A phenylalanine on a strand of the target, a LexA family protein from the Pseudomonas syringae group, offered its ring to the hydrophobic side chains of an 83-residue minibinder. All structures and outcomes here reflect a prediction model's view of the interface, and none came from the lab.

Target sequence: GFFYRYEISDYDSKGPAFWLEVKGDSMTAPTGVSVPEGMMILVDTEADVQPGKLVIAKLPASNEATFKKLVEDGGVRYLKPLNPAYRMIECGADCRIIGVAVRMTGRL

Starting binder: MSVFERILKQAEKAEEPKPAAPVKPLVEGSSVDVDIEKLVAKSGKTYKAFIIIERDPNGEEIVVYGAQDENGNLYYWKSLPDQ

Predicted starting complex, target first:
């Protein structure tokens, strides 16, 4: 079975949008912006994709969805974890950005 | 009738929009696919119909159907009539 929780938002989405609950700690940062496990992120499938945004992307080799920061260096895009214990992944031509995380929320 | 046309038909039945979107877990090793199609209903209203599919590493699949109307309201369903 599949359990739904529901979360509200004041965000006016550009396109279809949905919440994802973060699993794992690759976006847990010791300082600055941190999105720890258990936080929910609102993904907008038609929000503007630019370096600096947090994105949901499909990895080319595994077709796995991943939540990372999109960065660009030297014309090459990368998926950067906010947790420094994890390594960046190149986001080449076969890397697909599913959407941009535009809000986050959590319950304490 | 295509899945997207079935979604549009559901949206046109004046089902109330959900006050909040469902939360889906992003399990390590899972995939998430989103298919979106912009359609004009018989009422003349435009909708973005969408299907969100999550597949875990064990092959289990969770599907959510949805629509966004012209005002940005989002509707979600776990199943559609007339499978």
């Amino acid at each position: 079975g599949f359990f739904y929780r529901y979360e509200i938002s004041d965000y006016d989405s550009k396109g279809p949008a949905f919440w994802l609950e973060v699993k794992g700690d690759s976006m847990t940062a010791p300082t600055g912006v941190s999105v720890p496990e258990g936080m929910m992120i609102l993904v907008d499938t038609e929000a503007d994709v630019q370096p600096g945004k947090l994105v949901i992307a499909k990895l080319p080799a595994s077709n796995e969805a991943t939540f990372k920061k999109l960065v660009e260096d030297g014309g090459v895009r990368y998926l950067k974890p906010l947790n420094p214990a994890y390594r960046m992944i190149e986001c080449g031509a076969d890397c697909r950005i599913i959407g941009v995380a535009v809000r986050m929320t959590g319950r304490l | 009738m295509s899945v997207f046309e079935r979604i549009l038909k559901q949206a046109e039945k004046a089902e109330e929009p959900k006050p909040a979107a469902p939360v889906k877990p992003l399990v390590e090793g899972s995939s998430v696919d989103v298919d979106i199609e912009k359609l004009v209903a018989k009422s003349g209203k435009t909708y973005k119909a969408f299907i969100i599919i999550e597949r875990d590493p064990n092959g289990e699949e969770i599907v959510v159907y949805g629509a966004q109307d012209e005002n940005g309201n989002l509707y979600y369903w776990k199943s559609l009539p007339d499978q």

That phenylalanine, target Phe18, met binder Val32, Val34 and Ile52. Nearby, the binder's first strand formed backbone hydrogen bonds with target Arg5, Trp19 and Glu21. Each trial changed the best binder so far, the incumbent, which stayed unless a variant surpassed it.

When isoleucine in place of Val63 and phenylalanine in place of Leu74 were modeled in trial 1, the complex was destabilized. Val63 had only grazed target Tyr4, and Leu74 target Ser13, Pro16 and Ala17. The variant had no reliable pose. Both changes added bulk to binder strands, which may have disturbed the fold.

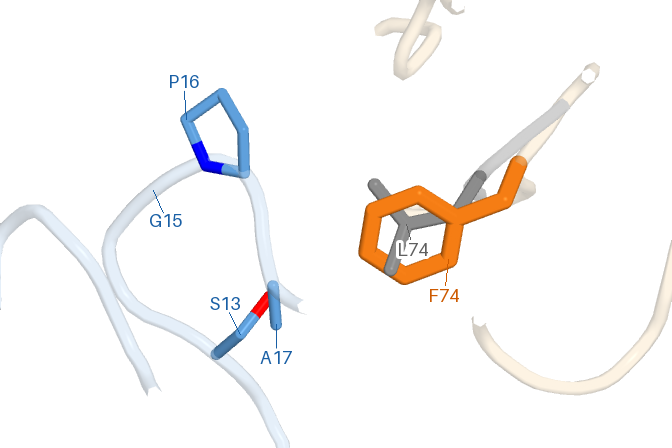
Phenylalanine in place of Leu74 near target Ser13, Pro16 and Ala17, with the old side chain gray, the new one orange and the target blue. Only one of the repeated predictions is pictured each time, with dashes for its possible hydrogen bonds; a bond that most other predictions lack is treated as absent in the text.

In trial 2, the variant with threonine in place of Leu26 and phenylalanine in place of Val63 was a weaker predicted binder. Leu26 had rested against target Leu20 and formed a backbone hydrogen bond with target Glu21. Smaller, polar threonine would cover a leucine poorly, but the pose was uncertain and either change could have been responsible.

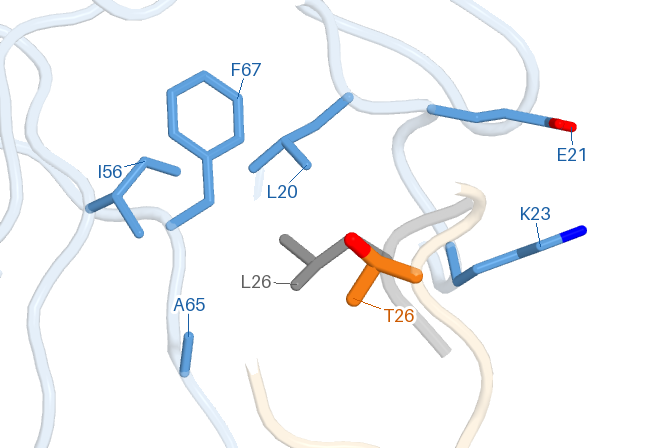
Threonine in place of Leu26 near target Leu20, Glu21 and Ala65.

Trial 3 evaluated arginine in place of Ile62, and the result was predicted to bind more tightly than the incumbent. Ile62 had leaned on target Phe2, whereas arginine made no lasting target contact, and binder Pro25 also left Phe2. The contacts did not explain the gain, though a charged side chain may have suited an exposed position. Arg62 was carried forward.

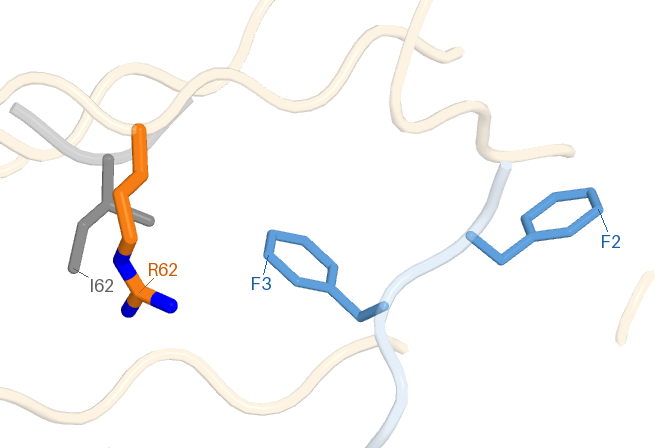
Arginine in place of Ile62 near target Phe2 and Phe3.

In the model for trial 4, phenylalanine in place of Leu74 appeared to leave the binder much worse at binding. Leucine had only brushed target Ser13, Pro16 and Ala17, yet this change alone left the pose unresolved. The leucine's shape may have mattered for supporting the binder's own structure.

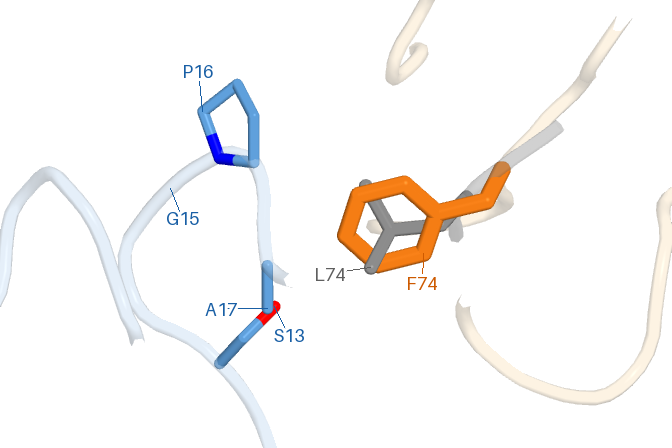
Phenylalanine in place of Leu74 near target Ser13, Gly15, Pro16 and Ala17.

When asparagine in place of Tyr76 was modeled in trial 5, the complex was greatly destabilized. Tyrosine had hydrogen-bonded to the backbone of target Ala17, and the variant could not be placed with confidence. Asparagine can also form hydrogen bonds, but probably lacked the reach.

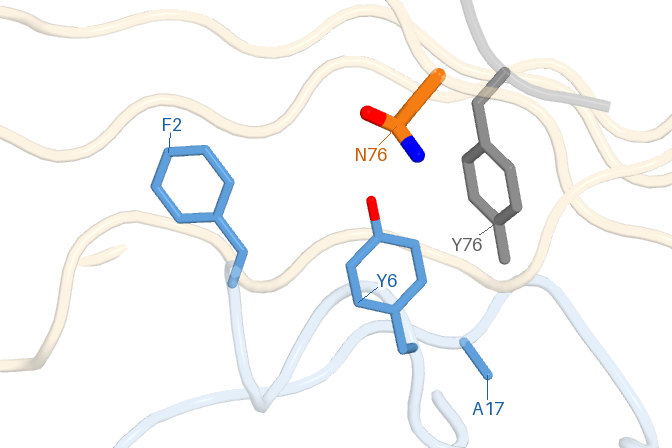
Asparagine in place of Tyr76 near target Phe2, Tyr6 and Ala17.

With isoleucine in place of both Arg62 and Val63, the trial 6 variant was a weaker predicted binder. Ile62 regained its contact with target Phe2, while position 63 had no stable target contact before or after. The result agreed with trial 3 in suggesting that touching Phe2 from position 62 brought no net benefit.

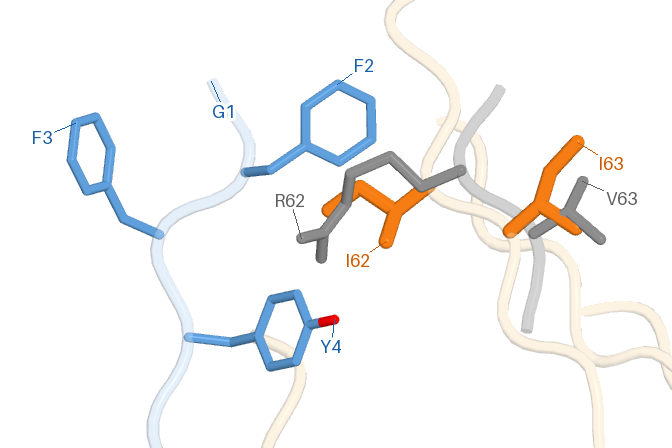
Isoleucine in place of Arg62 and Val63 near target Phe2, Phe3 and Tyr4.

Trial 7 evaluated histidine in place of both Lys48 and Lys78, and predicted binding was far looser. Lys48 had formed a salt bridge with target Glu46 and a hydrogen bond to the backbone of target Lys14, while Lys78 had skimmed target Tyr4. Shorter, mostly neutral histidine would struggle to replace the salt bridge, although the paired changes and unreliable pose left the cause open.

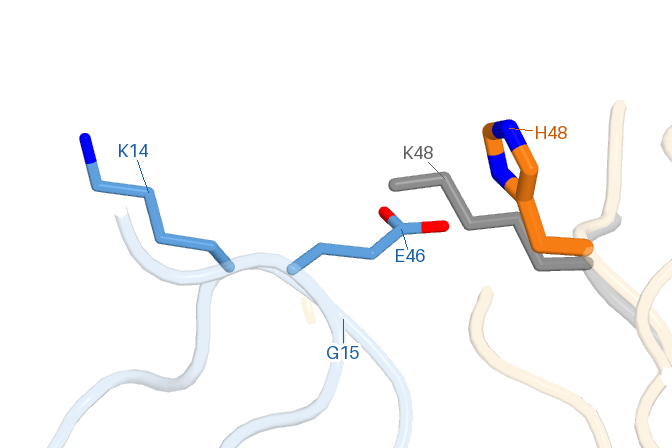
Histidine in place of Lys48, overlaid on the earlier pose, near target Lys14, Gly15 and Glu46.

In the model for trial 8, phenylalanine in place of Val23 appeared to leave the binder worse at binding. Valine had nestled among target Arg5, Tyr6, Trp19 and Met40, with a backbone hydrogen bond to Arg5. Phenylalanine gave up all of these and lay against target Leu20. Binder Pro22 also lost target Tyr6, and binder Val34 lost target Thr45. The ring was probably too large for the pocket and displaced the strand.

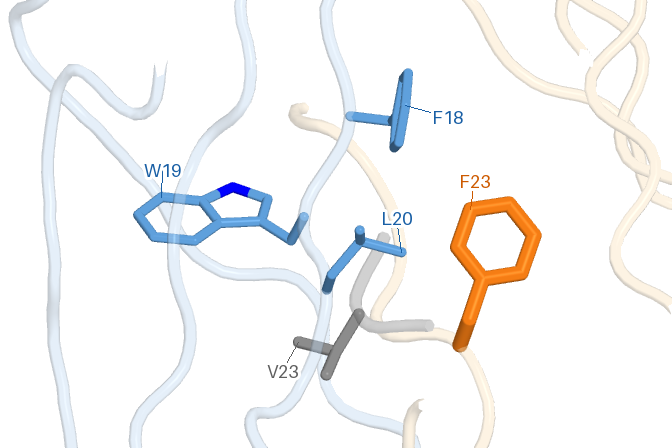
Phenylalanine in place of Val23 near target Phe18, Trp19 and Leu20, with the old binder overlaid on the new pose.

When valine in place of Leu74 was modeled in trial 9, the complex was strongly destabilized. Leucine's faint contacts with target Ser13, Pro16 and Ala17 disappeared, which seemed too little to explain the drop. Both a larger and a smaller side chain had now fared badly, suggesting that the position needed a close fit.

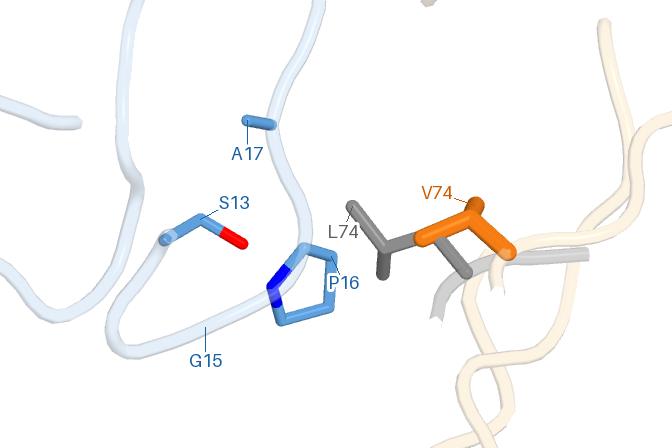
Valine in place of Leu74 near target Ser13, Gly15, Pro16 and Ala17.

In trial 10, the variant with phenylalanine in place of Lys24 and isoleucine in place of Val63 was a far stronger predicted binder. Lysine had lain against target Phe3. Phenylalanine met target Phe18 instead and kept the backbone hydrogen bonds to target Trp19 and Glu21. Binder Leu26 gained target Ala65 and binder Val27 gained target Lys23, while binder Gln68 lost a hydrogen bond to target Ser13. Position 63 still made no lasting target contact. Aromatic packing against Phe18 was a plausible cause, but neither change was tested alone. Both were carried forward.

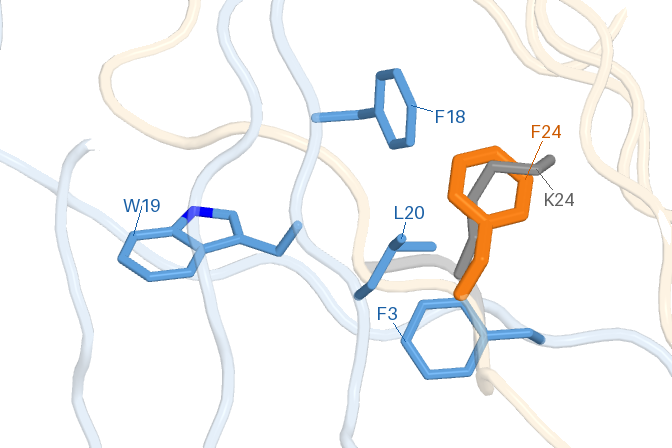
Phenylalanine in place of Lys24 near target Phe3, Phe18, Trp19 and Leu20.

Trial 11 evaluated isoleucine in place of both Pro25 and Leu26, and the result was predicted to bind far more loosely. Ile25 pressed against target Glu21 and Lys23, which proline had hardly reached. Ile26 kept target Leu20 and the backbone bond to Glu21 but lost target Ala65. Branching nearer the backbone may have kept it from spanning Leu20 and Ala65 as leucine had.

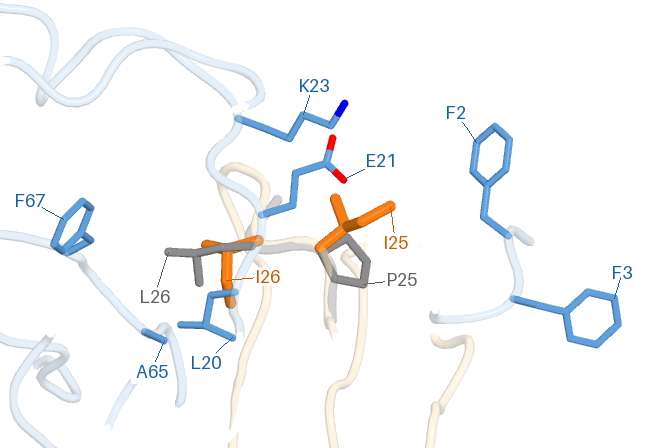
Isoleucine in place of Pro25 and Leu26 near target Leu20, Glu21, Lys23 and Ala65.

In the model for trial 12, lysine in place of Gly29 and histidine in place of Tyr76 appeared to leave the binder much worse at binding. Lysine touched target Glu64 but lost glycine's backbone hydrogen bond to it. Histidine gave up the bond to target Ala17, hydrogen-bonding to target Tyr4 and touching target Tyr6 instead. Binder Lys18, Pro22 and Phe24 found new partners, while binder Pro22, Leu26 and Val27 lost old ones. The interface seemed to have rearranged, and either change could have caused it.

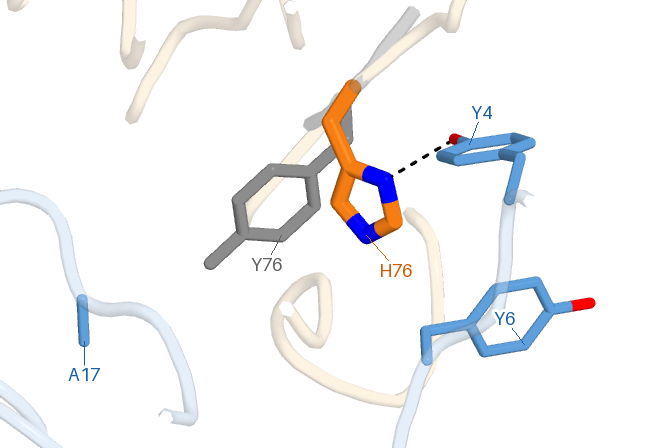
Histidine in place of Tyr76 near target Tyr4, Tyr6 and Ala17.

When serine in place of Val23 was modeled in trial 13, the complex was greatly destabilized. Serine kept the backbone bond to target Arg5, added a side-chain bond to the same residue's backbone and still touched target Trp19. It lost the packing against target Arg5, Tyr6 and Met40, although binder Phe24 gained target Leu20. An extra hydrogen bond apparently could not make up for an underfilled hydrophobic pocket.

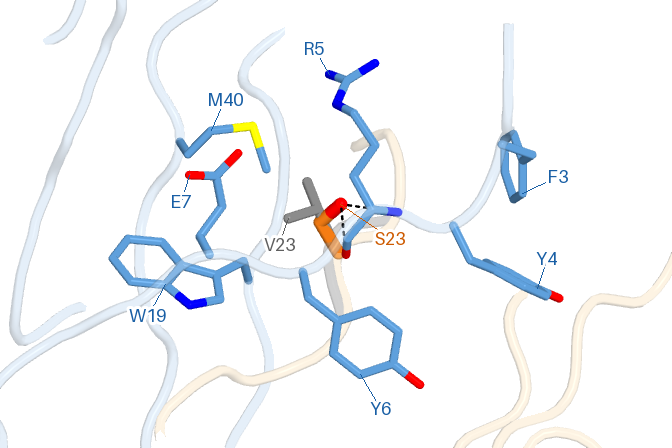
Serine in place of Val23 near target Arg5, Tyr6, Trp19 and Met40.

With glutamate in place of Pro25, the trial 14 variant was predicted to bind about as well as the incumbent and was not kept. Glutamate touched target Lys23 more than proline had, but brought its negative charge close to target Glu21, and binder Val27 lost Lys23. These effects may have canceled.

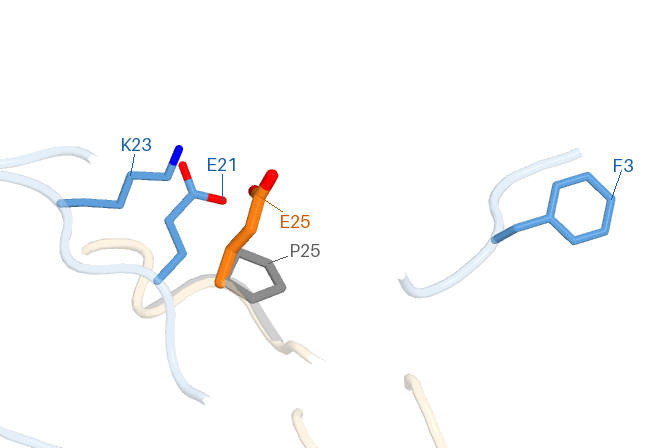
Glutamate in place of Pro25 near target Phe3, Glu21 and Lys23.

Trial 15 evaluated arginine in place of Pro25 and isoleucine in place of Leu26, and predicted binding was much looser. Arginine lay against target Glu21 without forming a salt bridge. Ile26 again kept target Leu20 and Glu21 but lost target Ala65, which binder Val32 lost too. Since position 25 had tolerated glutamate, the isoleucine shared with trial 11 was the likelier cause, though it was never isolated.

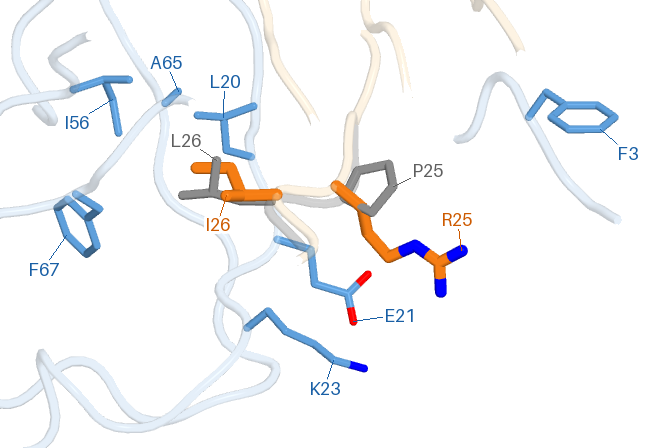
Arginine in place of Pro25 and isoleucine in place of Leu26 near target Leu20, Glu21, Lys23 and Ala65.

In the model for trial 16, serine in place of Ala20 appeared to leave binding no better or worse, and the incumbent stayed. Alanine had touched target Tyr6, Glu7 and Ile8, while serine retained only Ile8. The lost loop contacts probably contributed little.

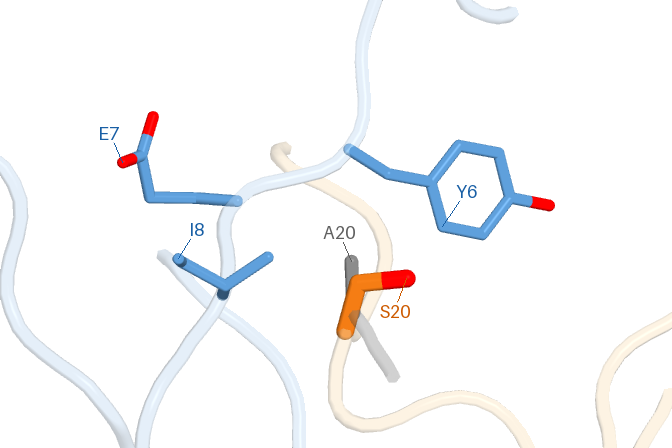
Serine in place of Ala20 near target Tyr6, Glu7 and Ile8.

When isoleucine in place of Val32 was modeled in trial 17, the complex was essentially unaffected, and valine was retained. Isoleucine kept target Phe18 and Ala65 and also reached target Leu20, while binder Val27 lost target Lys23. The patch seemed to accommodate an extra carbon without rewarding it.

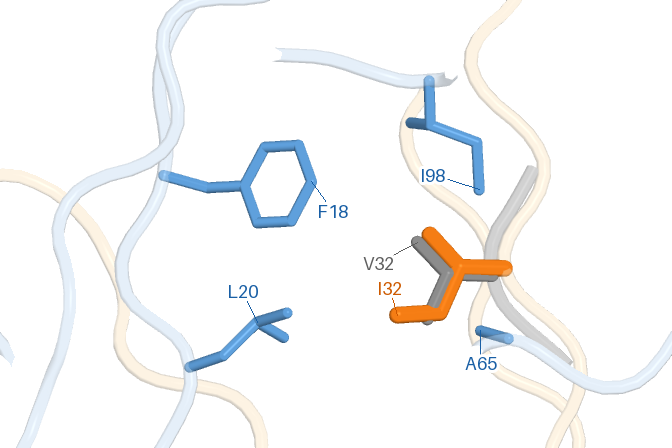
Isoleucine in place of Val32 near target Phe18, Leu20, Ala65 and Ile98.

In trial 18, the variant with leucine in place of Phe24 and glutamate in place of Leu26 was a far weaker predicted binder. Leu24 kept target Phe18 and the backbone bonds, and added target Leu20. Glu26 lost Leu20, target Ala65 and the backbone bond to target Glu21. It touched only target Lys23, which binder Val27 left. A charge on this hydrophobic patch was the more evident problem, but losing the ring at position 24 may also have counted.

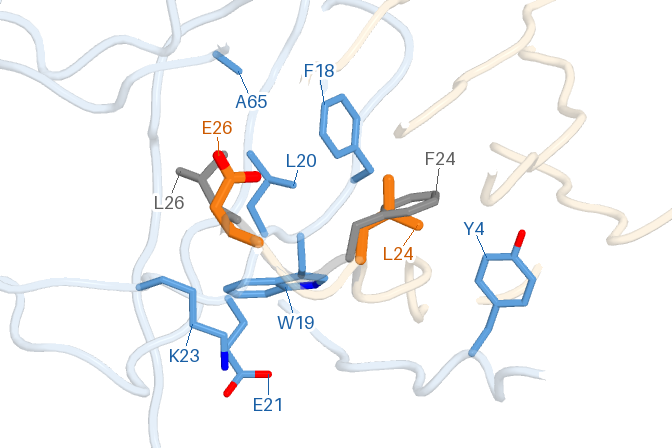
Leucine in place of Phe24 and glutamate in place of Leu26 near target Phe18, Leu20, Glu21, Lys23 and Ala65.

The best design overall came from trial 10 and differed from the start by Phe24, Arg62 and Ile63. It was predicted to bind far better than the starting binder, with a confidently modeled interface.

Final binder: MSVFERILKQAEKAEEPKPAAPVFPLVEGSSVDVDIEKLVAKSGKTYKAFIIIERDPNGEERIVYGAQDENGNLYYWKSLPDQ

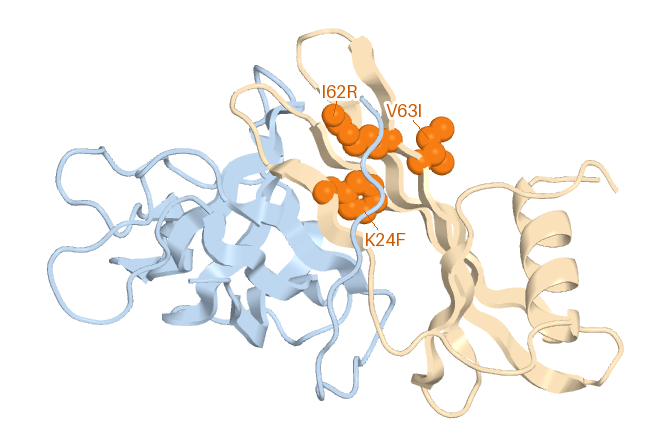
The final complex, with the target pale blue, the binder pale orange and the changed side chains as orange spheres.

The predictions favored a binder strand hydrogen-bonded to the backbone of target Arg5, Trp19 and Glu21 and carrying well-fitted hydrophobic side chains. Binder position 23 did best with valine beside target Trp19 and Met40. The favored design had phenylalanine at 24 against target Phe18 and leucine at 26 across target Leu20 and Ala65, with valine or isoleucine at 32 joining the same patch. Around this core, the predictions favored keeping binder Tyr76 for its reach to target Ala17, Leu74 for its apparent fit, and arginine over isoleucine at 62. Paired changes gave weaker support for keeping binder Lys48 opposite target Glu46 and Gly29 beside target Glu64. Binder positions 20 and 25 tolerated a polar replacement. The changes to avoid, by these predictions, were a bulky or small polar residue at 23, a larger or smaller one at 74, a shorter one at 76 and, probably, a beta-branched or charged one at 26.